# Fitting a minibinder to shikimate kinase

This site on bacterial shikimate kinase posed a problem of mixed chemistry. Its helices and loops presented hydrophobic side chains, which are favorable to bury, close to charged and polar groups, which are costly to strip of water unless they receive a partner. A binder had to accommodate both with one surface.

The target sequence was: MKDKKNIALIGMPAVGKSTVGVLLAKKMGFDFMDTDILIQAKEHQTLAQIIARHGLEQFLEIEKQHLLDIRCTRHVIATGGSVIYKPEAMRHLAETCVIVYLAVDLDVLKTRLSDVITRGVAISPGKTIDDLYRERVPLYERYADLAVHCRKQFPEQVAKQIIQSMPKDRT

The starting design, a 71-residue minibinder, was: SPLKVDDIDIFVLADKFLKLAAKKQPHAHIYMIKLGGLDFSKEEDREVLRQMVKTFLKEHGLTVEDLMAVN

The predicted pose of the binder on its target:
């Protein structure tokens, strides 16, 4: 951790990784990268289009390959929620990044994600969100160097908390 | 004539697809997240869903009849 030059944000969808990430980069004087935007730019397609064309398993492989190509310093990297499914990508990030898990309570996540999903699809999102949480949270916790619990805080407060929680051996 | 993905009401299609994917595919919740970002009032977004369903059915050796039988 003490020689790491970057910060990678992991966490559930709708937790605000890019919003917090931009504010964190601004406060630290770091550059910012969003891996979803990087993938879309490199592939010239949205992520949904990539999945529609290639299927889910191929999308996860494409995501992994783009993450493996990342070479940067003094960056905050906001990751997609699915990067944790590819150990090789997570290992690559861990080599140069402090990995920060942005944790949110299930009840808050259900509210945020249900609002996004139910506008476009008439399904019962609560059961599916439980499955998502159960599957992903253990992986986020396993890969994280530290976890910051968002607790309905504004993104600026979350960014400050990350800074306060960072190792203090940097120059 | 055989029922086609393109003939299915878009909201029925999304519901059936997500339920079928949840039974057949690891990490199927990713479809739900990406579909939540679509605007079905736009034809281009409806076509993204249709292609996603066609790709899924092909990869799993499933038919439109299998899809519609969910529930």
């Amino acid at each position: 951790m003490k020689d790491k030059k970057n910060i990678a944000l992991i966490g559930m969808p709708a937790v605000g990784k890019s919003t917090v990430g931009v504010l964190l980069a601004k406060k630290m004087g770091f550059d910012f990268m969003d891996t979803d935007i990087l993938i879309q730019a490199k592939e010239h397609q949205t992520l949904a289009q990539i999945i529609a064309r290639h299927g889910l398993e191929q999308f996860l492989e494409i995501e992994k390959q783009h993450l493996l190509d990342i070479r940067c310093t003094r960056h905050v990297i906001a990751t997609g929620g699915s990067v944790i499914y590819k150990p090789e990508a997570m290992r690559h990030l861990a080599e140069t990044c402090v990995i920060v898990y942005l944790a949110v309570d299930l009840d808050v996540l259900k509210t945020r994600l249900s609002d996004v999903i139910t506008r476009g699809v008439a399904i019962s999102p609560g059961k599916t969100i439980d499955d998502l949480y159960r599957e992903r949270v253990p992986l986020y916790e396993r890969y994280a160097d530290l976890a910051v619990h968002c607790r309905k805080q504004f993104p600026e407060q979350v960014a400050k908390q990350i800074i306060q929680s960072m190792p203090k051996d940097r120059t | 004539s055989p029922l086609k993905v393109d003939d299915i009401d878009i909201f029925v299609l999304a519901d059936k697809f997500l339920k079928l994917a949840a039974k057949k595919q690891p990490h199927a919740h990713i479809y739900m997240i990406k579909l939540g970002g679509l605007d079905f009032s736009k034809e281009e977004d409806r076509e993204v869903l249709r292609q996603m369903v066609k790709t899924f059915l092909k990869e799993h050796g499933l038919t439109v009849e299998d899809l519609m039988a969910v529930n």

All structures and binding effects described here were predicted by computation, and none was measured in a laboratory.

In the starting model, the binder's second helix lay across the site, flanked by contacts from its first and third helices and its loops. Each round made a substitution in the incumbent, the best design up to that point.

## Round 1: H27M

The change was H27M, and the predicted verdict was strongly destabilizing for binding. In the loop before the binder's second helix, H27 had rested against target Y85 and hydrogen-bonded to target E135. Methionine offered neither a flat ring nor a side-chain hydrogen-bond donor. The variant could not be placed reliably on the target, so either loss might have mattered. The starting design remained the incumbent.

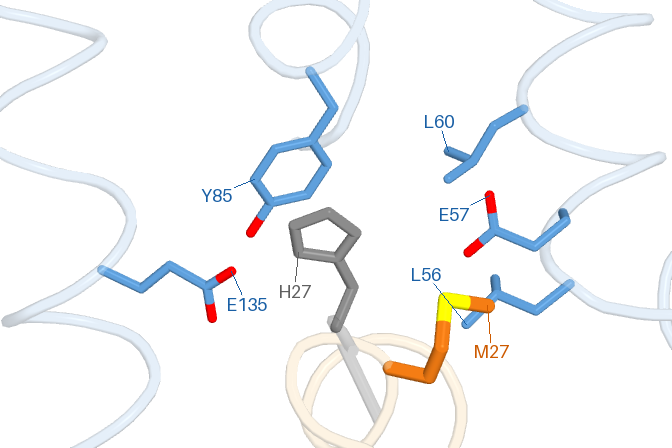
H27M is overlaid on the earlier pose, with the old side chain gray, the new one orange, and target residues, including Y85 and E135, blue. These views use one predicted model apiece and draw its polar contacts as dashes; the text counts only contacts that most of the models share.

## Round 2: Q25T

With Q25T in place, the binder was predicted to underperform the incumbent by a wide margin. Binder Q25, in the same loop, had lain against target L56. Threonine is shorter and branches next to the backbone, so it may have lost that reach or strained the loop. No dependable complex emerged to tell these apart, and the substitution was dropped.

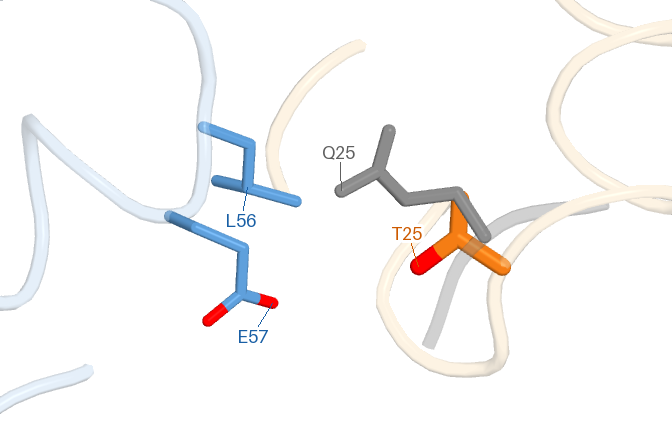
Q25T is shown beside target L56 and E57.

## Round 3: E59H

E59H, when placed in the incumbent, favorably shifted predicted binding. This position on the binder's third helix only grazed target H54 and G55, both before and after. Elsewhere, binder F40 gained contact with target V121, while binder D15 lost contact with target I123. Removing a negative charge or subtly reseating the binder might have helped, but the local contacts did not explain the gain. E59H was carried forward.

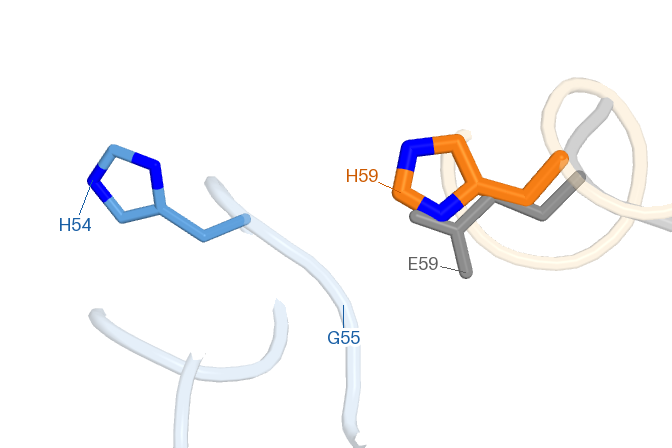
E59H is shown beside target H54 and G55.

## Round 4: H59A

For H59A, the computed verdict was destabilizing for binding. Binder H59 had brushed target H54 and G55, whereas alanine kept no consistent contact. Some reach at this edge of the interface therefore seemed useful, although reach alone could not explain why histidine had beaten glutamate. The incumbent kept H59.

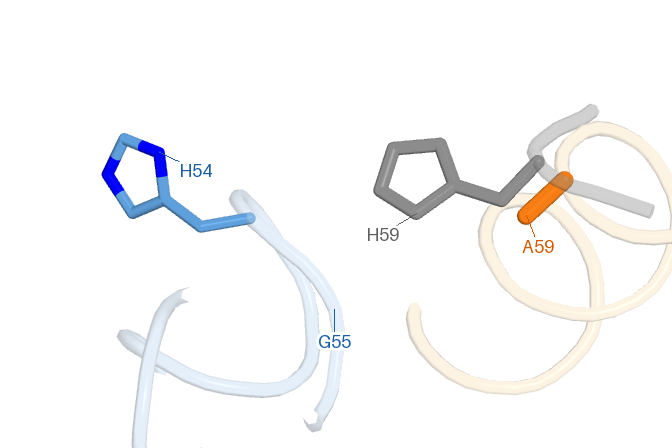
H59A appears with target H54 and G55.

## Round 5: Y31W

Carrying Y31W, the binder fell far short of the incumbent in predicted binding. Y31, on the binder's second helix, had covered target I51 and L56. Tryptophan retained aromatic character but brought a larger ring system and removed the hydroxyl. Its model had no trustworthy binding position, perhaps because the extra bulk did not fit against those side chains. Y31 stayed.

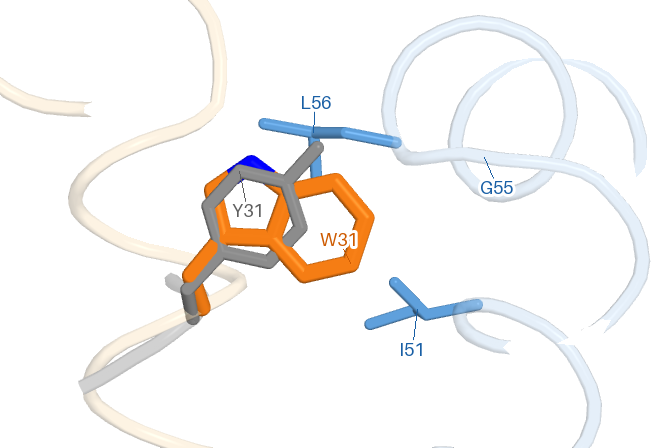
Y31W is overlaid on the earlier pose near target I51, G55 and L56.

## Round 6: M52Y

Introducing M52Y shifted predicted binding sharply for the worse. M52, on the binder's third helix, had nestled against target A48, I51 and A52. A flexible methionine can follow the shallow hydrophobic surface that alanines leave on a helix. A rigid tyrosine probably could not, though the variant's placement was too uncertain to show it. M52 was retained.

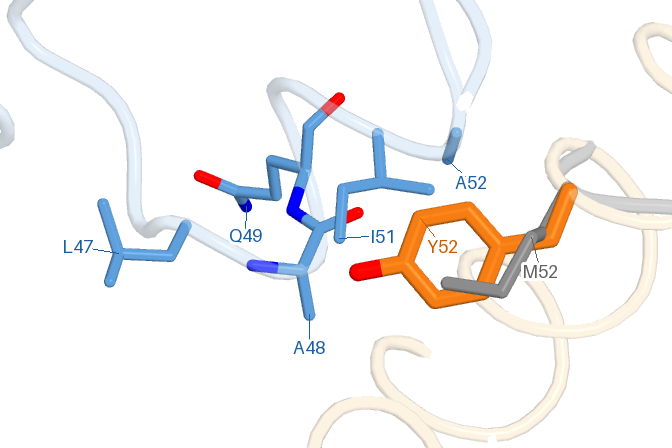
M52Y is overlaid on the earlier pose near target A48, I51 and A52.

## Round 7: Q25T

The change was again Q25T, now in the design carrying H59, and the predicted verdict was severely destabilizing. Binder Q25 had still touched target L56, and threonine once more left the complex poorly defined. Whatever H59 contributed apparently could not offset this change to the loop, and the incumbent stood.

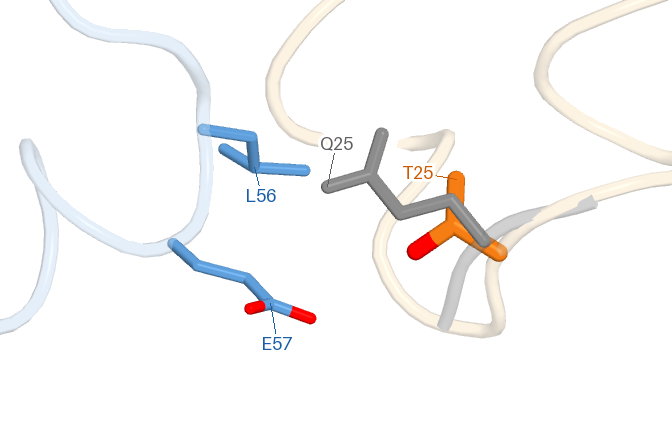
Q25T is overlaid on the earlier pose near target L56 and E57.

## Round 8: M32Y

With M32Y in place, the binder greatly underperformed the incumbent in the predictions. From the binder's second helix, M32 had reached target I117, I123 and T128. An unbranched, bendable side chain plausibly suited the space among these branched residues better than a broad ring with a polar tip. The variant found no convincing seat on the target and was set aside.

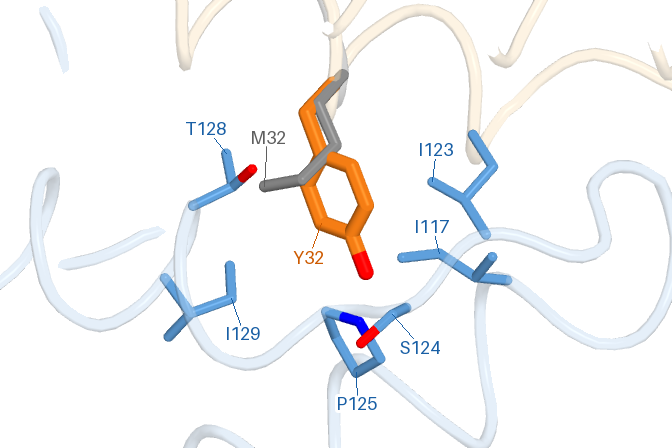
M32Y is shown among target I117, I123 and T128.

## Round 9: K34R

K34R, when placed in the incumbent, caused a large unfavorable shift in computed binding. Although charged, K34 on the binder's second helix had leaned on hydrophobic target residues L47, A48 and I51, presumably through its hydrocarbon stem. Arginine preserved the charge but ended in a wide, flat group that may have been harder to accommodate. Its bound arrangement was unresolved, and lysine stayed.

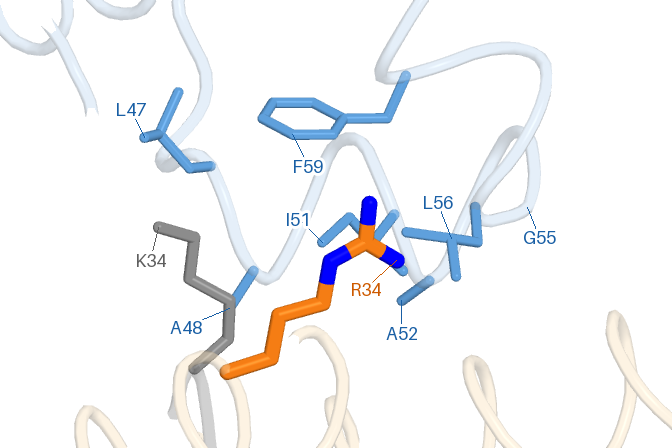
K34R is overlaid on the earlier pose near target L47, A48 and I51.

## Round 10: T55S

For T55S, the modelled verdict was strongly destabilizing for binding. T55, on the binder's third helix, had hydrogen-bonded to the backbone of target A52. Serine also has a hydroxyl, yet it gave no reliable complex. Threonine's methyl group may have held the hydroxyl in position or sheltered the bond from water, but the contacts did not account for so large a loss. T55 was kept.

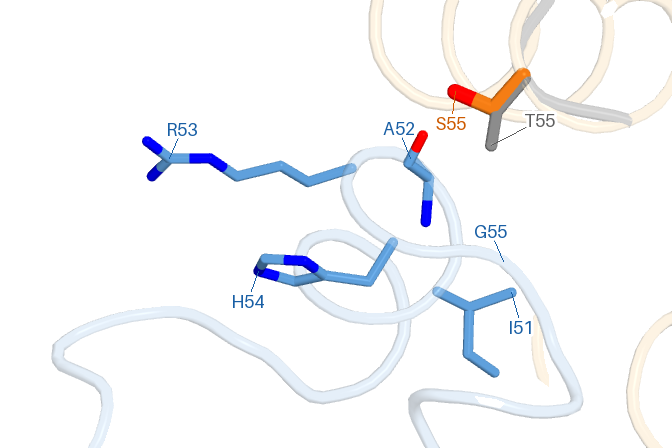
T55S is overlaid on the earlier pose near target I51, A52 and R53.

## Round 11: H27Y

With H27Y in place, the binder was predicted to outperform the incumbent. Tyrosine preserved the loop's contact with target Y85 but gave up the hydrogen bond to target E135, and binder Q25 eased away from target L56. The hydrogen bond was evidently dispensable here. Taken with the methionine result, this suggested that an aromatic ring against target Y85 mattered more. H27Y joined E59H in the incumbent.

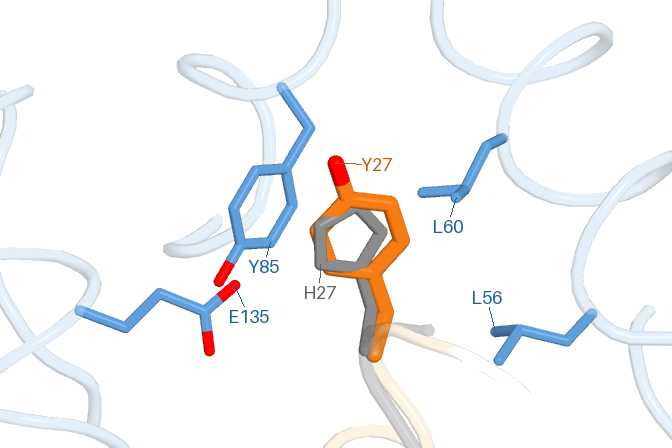
H27Y is shown with target L56, L60, Y85 and E135.

## Round 12: Q25D

Placing Q25D in the incumbent moved predicted binding steeply downward. By now binder Q25 only skimmed target L56 and E57, yet aspartate left the binder without a credible docking position. Its negative charge might have repelled target E57. Since neutral threonine had also fared badly, a shared explanation was that the loop needed glutamine's length or conformational preferences. Q25 remained.

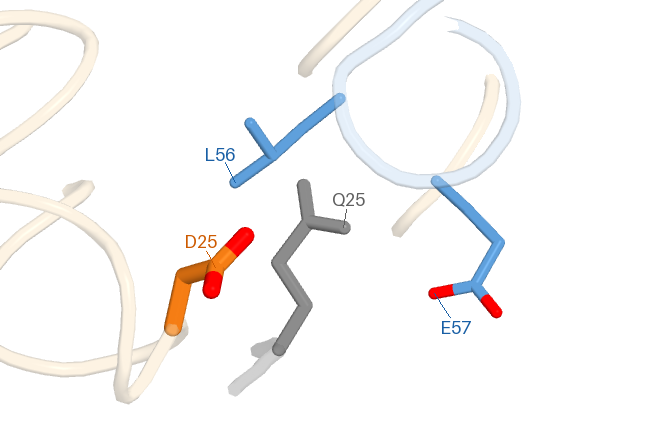
Q25D appears beside target L56 and E57.

## Round 13: M52V

The change was M52V, and the computed verdict was heavily destabilizing for binding. Valine still met target I51 and A52 but lost methionine's contact with target A48. Elsewhere, binder M32 picked up target P125, and binder K34 gained a salt bridge to target D36 and contact with target F59. These additions did not rescue the design, which suggested that covering the target helix fully mattered more. The incumbent was unchanged.

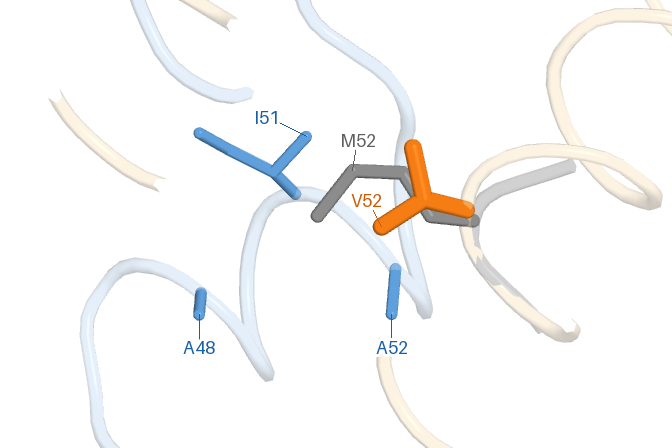
M52V is shown against target A48, I51 and A52.

## Round 14: M52W

Bearing M52W, the binder trailed far behind the incumbent in predicted binding. Where methionine had spanned target A48, I51 and A52, tryptophan yielded no well-defined complex. With tyrosine, valine and tryptophan all disfavored, the position appeared to need a long, slim, flexible side chain, and hydrophobicity alone was insufficient. M52 again stayed.

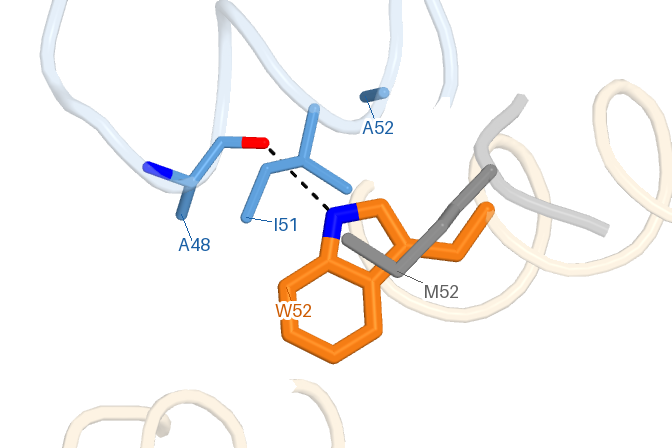
M52W is shown against target A48, I51 and A52.

## Round 15: Y27I

Y27I, when placed in the incumbent, shifted modelled binding very unfavorably. Binder Y27 had rested on target Y85, whereas the isoleucine variant could not be positioned with any certainty. Like methionine, isoleucine is hydrophobic but has no ring, which strengthened the inference that this loop position favored an aromatic side chain. Y27 was retained.

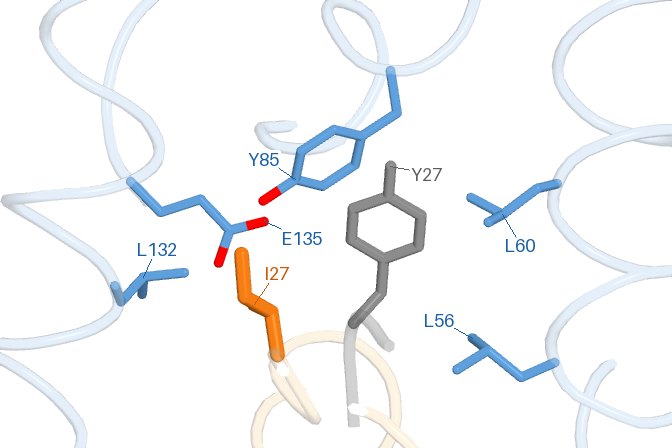
Y27I is overlaid on the earlier pose near target L60, Y85 and E135.

## Round 16: I30V

For I30V, the predicted verdict was roughly neutral for binding. I30, on the binder's second helix, had touched target L56 and Y85. Valine, a carbon smaller, kept only the former, while binder Q25 regained its contact with target L56. The loss and gain may have balanced. Without a clear advantage for valine, the incumbent kept I30.

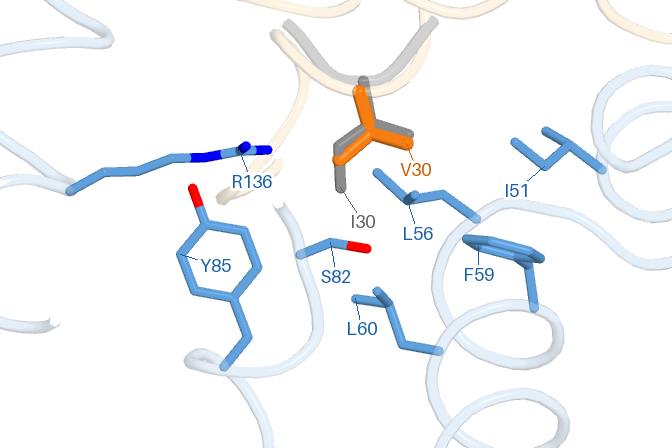
I30V appears among target L56, S82 and Y85.

## Round 17: L35K

With L35K in place, the binder was expected to underperform the incumbent severely. L35, on the binder's second helix, had made only glancing contact with target V121, too little to explain the result. Leucine may have supported the binder's own fold, or lysine may have put a charge in nonpolar surroundings. No dependable bound model was available to decide, and L35 stayed.

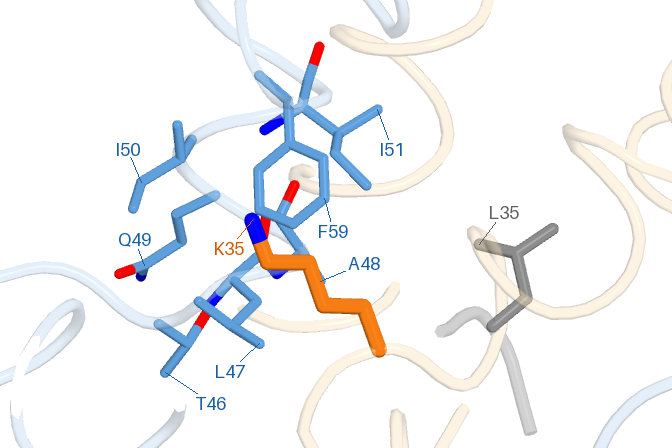
L35K is overlaid on the earlier pose with target L47, A48, I51 and F59.

## Round 18: H29D

H29D, when placed in the incumbent, favorably shifted predicted binding. Early in the binder's second helix, H29 had hydrogen-bonded to target Y85 and R136 and lain against target Y85 and L132. Aspartate gave up target Y85, kept target L132 and formed a salt bridge with target R136. It also sat near the like charge of target E135, but the attraction apparently outweighed that cost. H29D was carried forward.

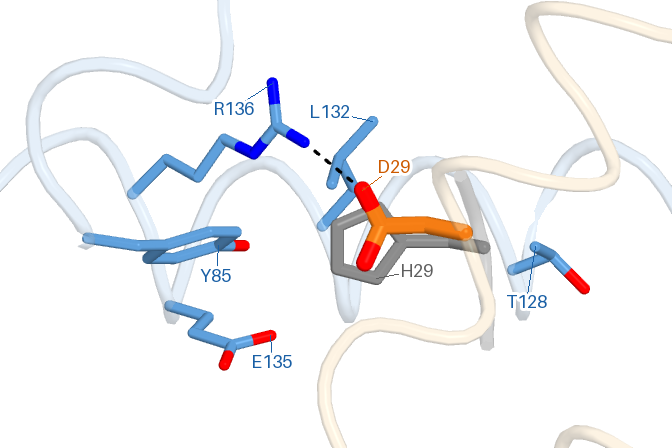
H29D is shown with target Y85, L132, E135 and R136.

## The resulting design

The best design was H27Y+H29D+E59H, which had a confidently modelled interface and was predicted to bind far better than the start.

Its sequence was: SPLKVDDIDIFVLADKFLKLAAKKQPYADIYMIKLGGLDFSKEEDREVLRQMVKTFLKHHGLTVEDLMAVN

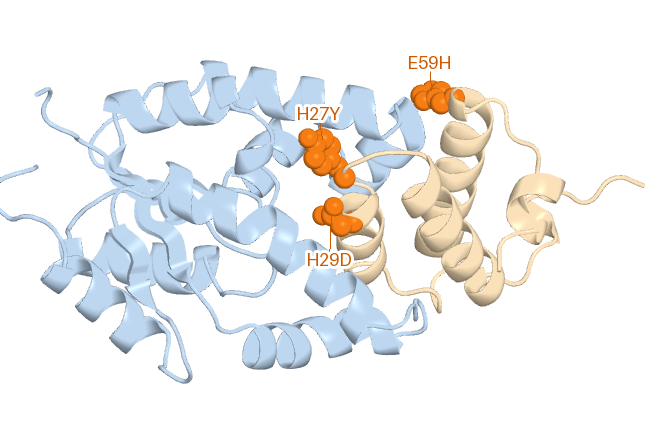
The whole final complex is shown with the target pale blue, the binder pale orange, and the side chains of H27Y+H29D+E59H as orange spheres.

## What this target wants from a binder

The predictions favored closely fitted hydrophobic contacts, carried mainly by the binder's second and third helices. These placed binder Y31 on target I51 and L56, binder K34 along target L47 and I51, and binder I30, where valine was tolerated, on target L56. Flexible methionines were preferred at binder position 32, against target I117 and T128, and at binder position 52, across target A48, I51 and A52.

Around those contacts, the predictions favored an aromatic ring, preferably tyrosine, at binder position 27 against target Y85, aspartate at binder position 29 paired with target R136, and threonine at binder position 55 bonded to the backbone of target A52. Binder Q25, L35 and H59 were also preferred over the alternatives tried, despite their modest contacts.

The changes to avoid, by these predictions, were bulkier rings at binder positions 31, 32 and 52, shorter side chains at 25, 52 and 59, loss of the ring at 27, and a new charge in the form of Q25D or L35K. Even K34R and T55S were strongly disfavored, suggesting that this surface asked for particular side-chain shapes as well as suitable chemistry.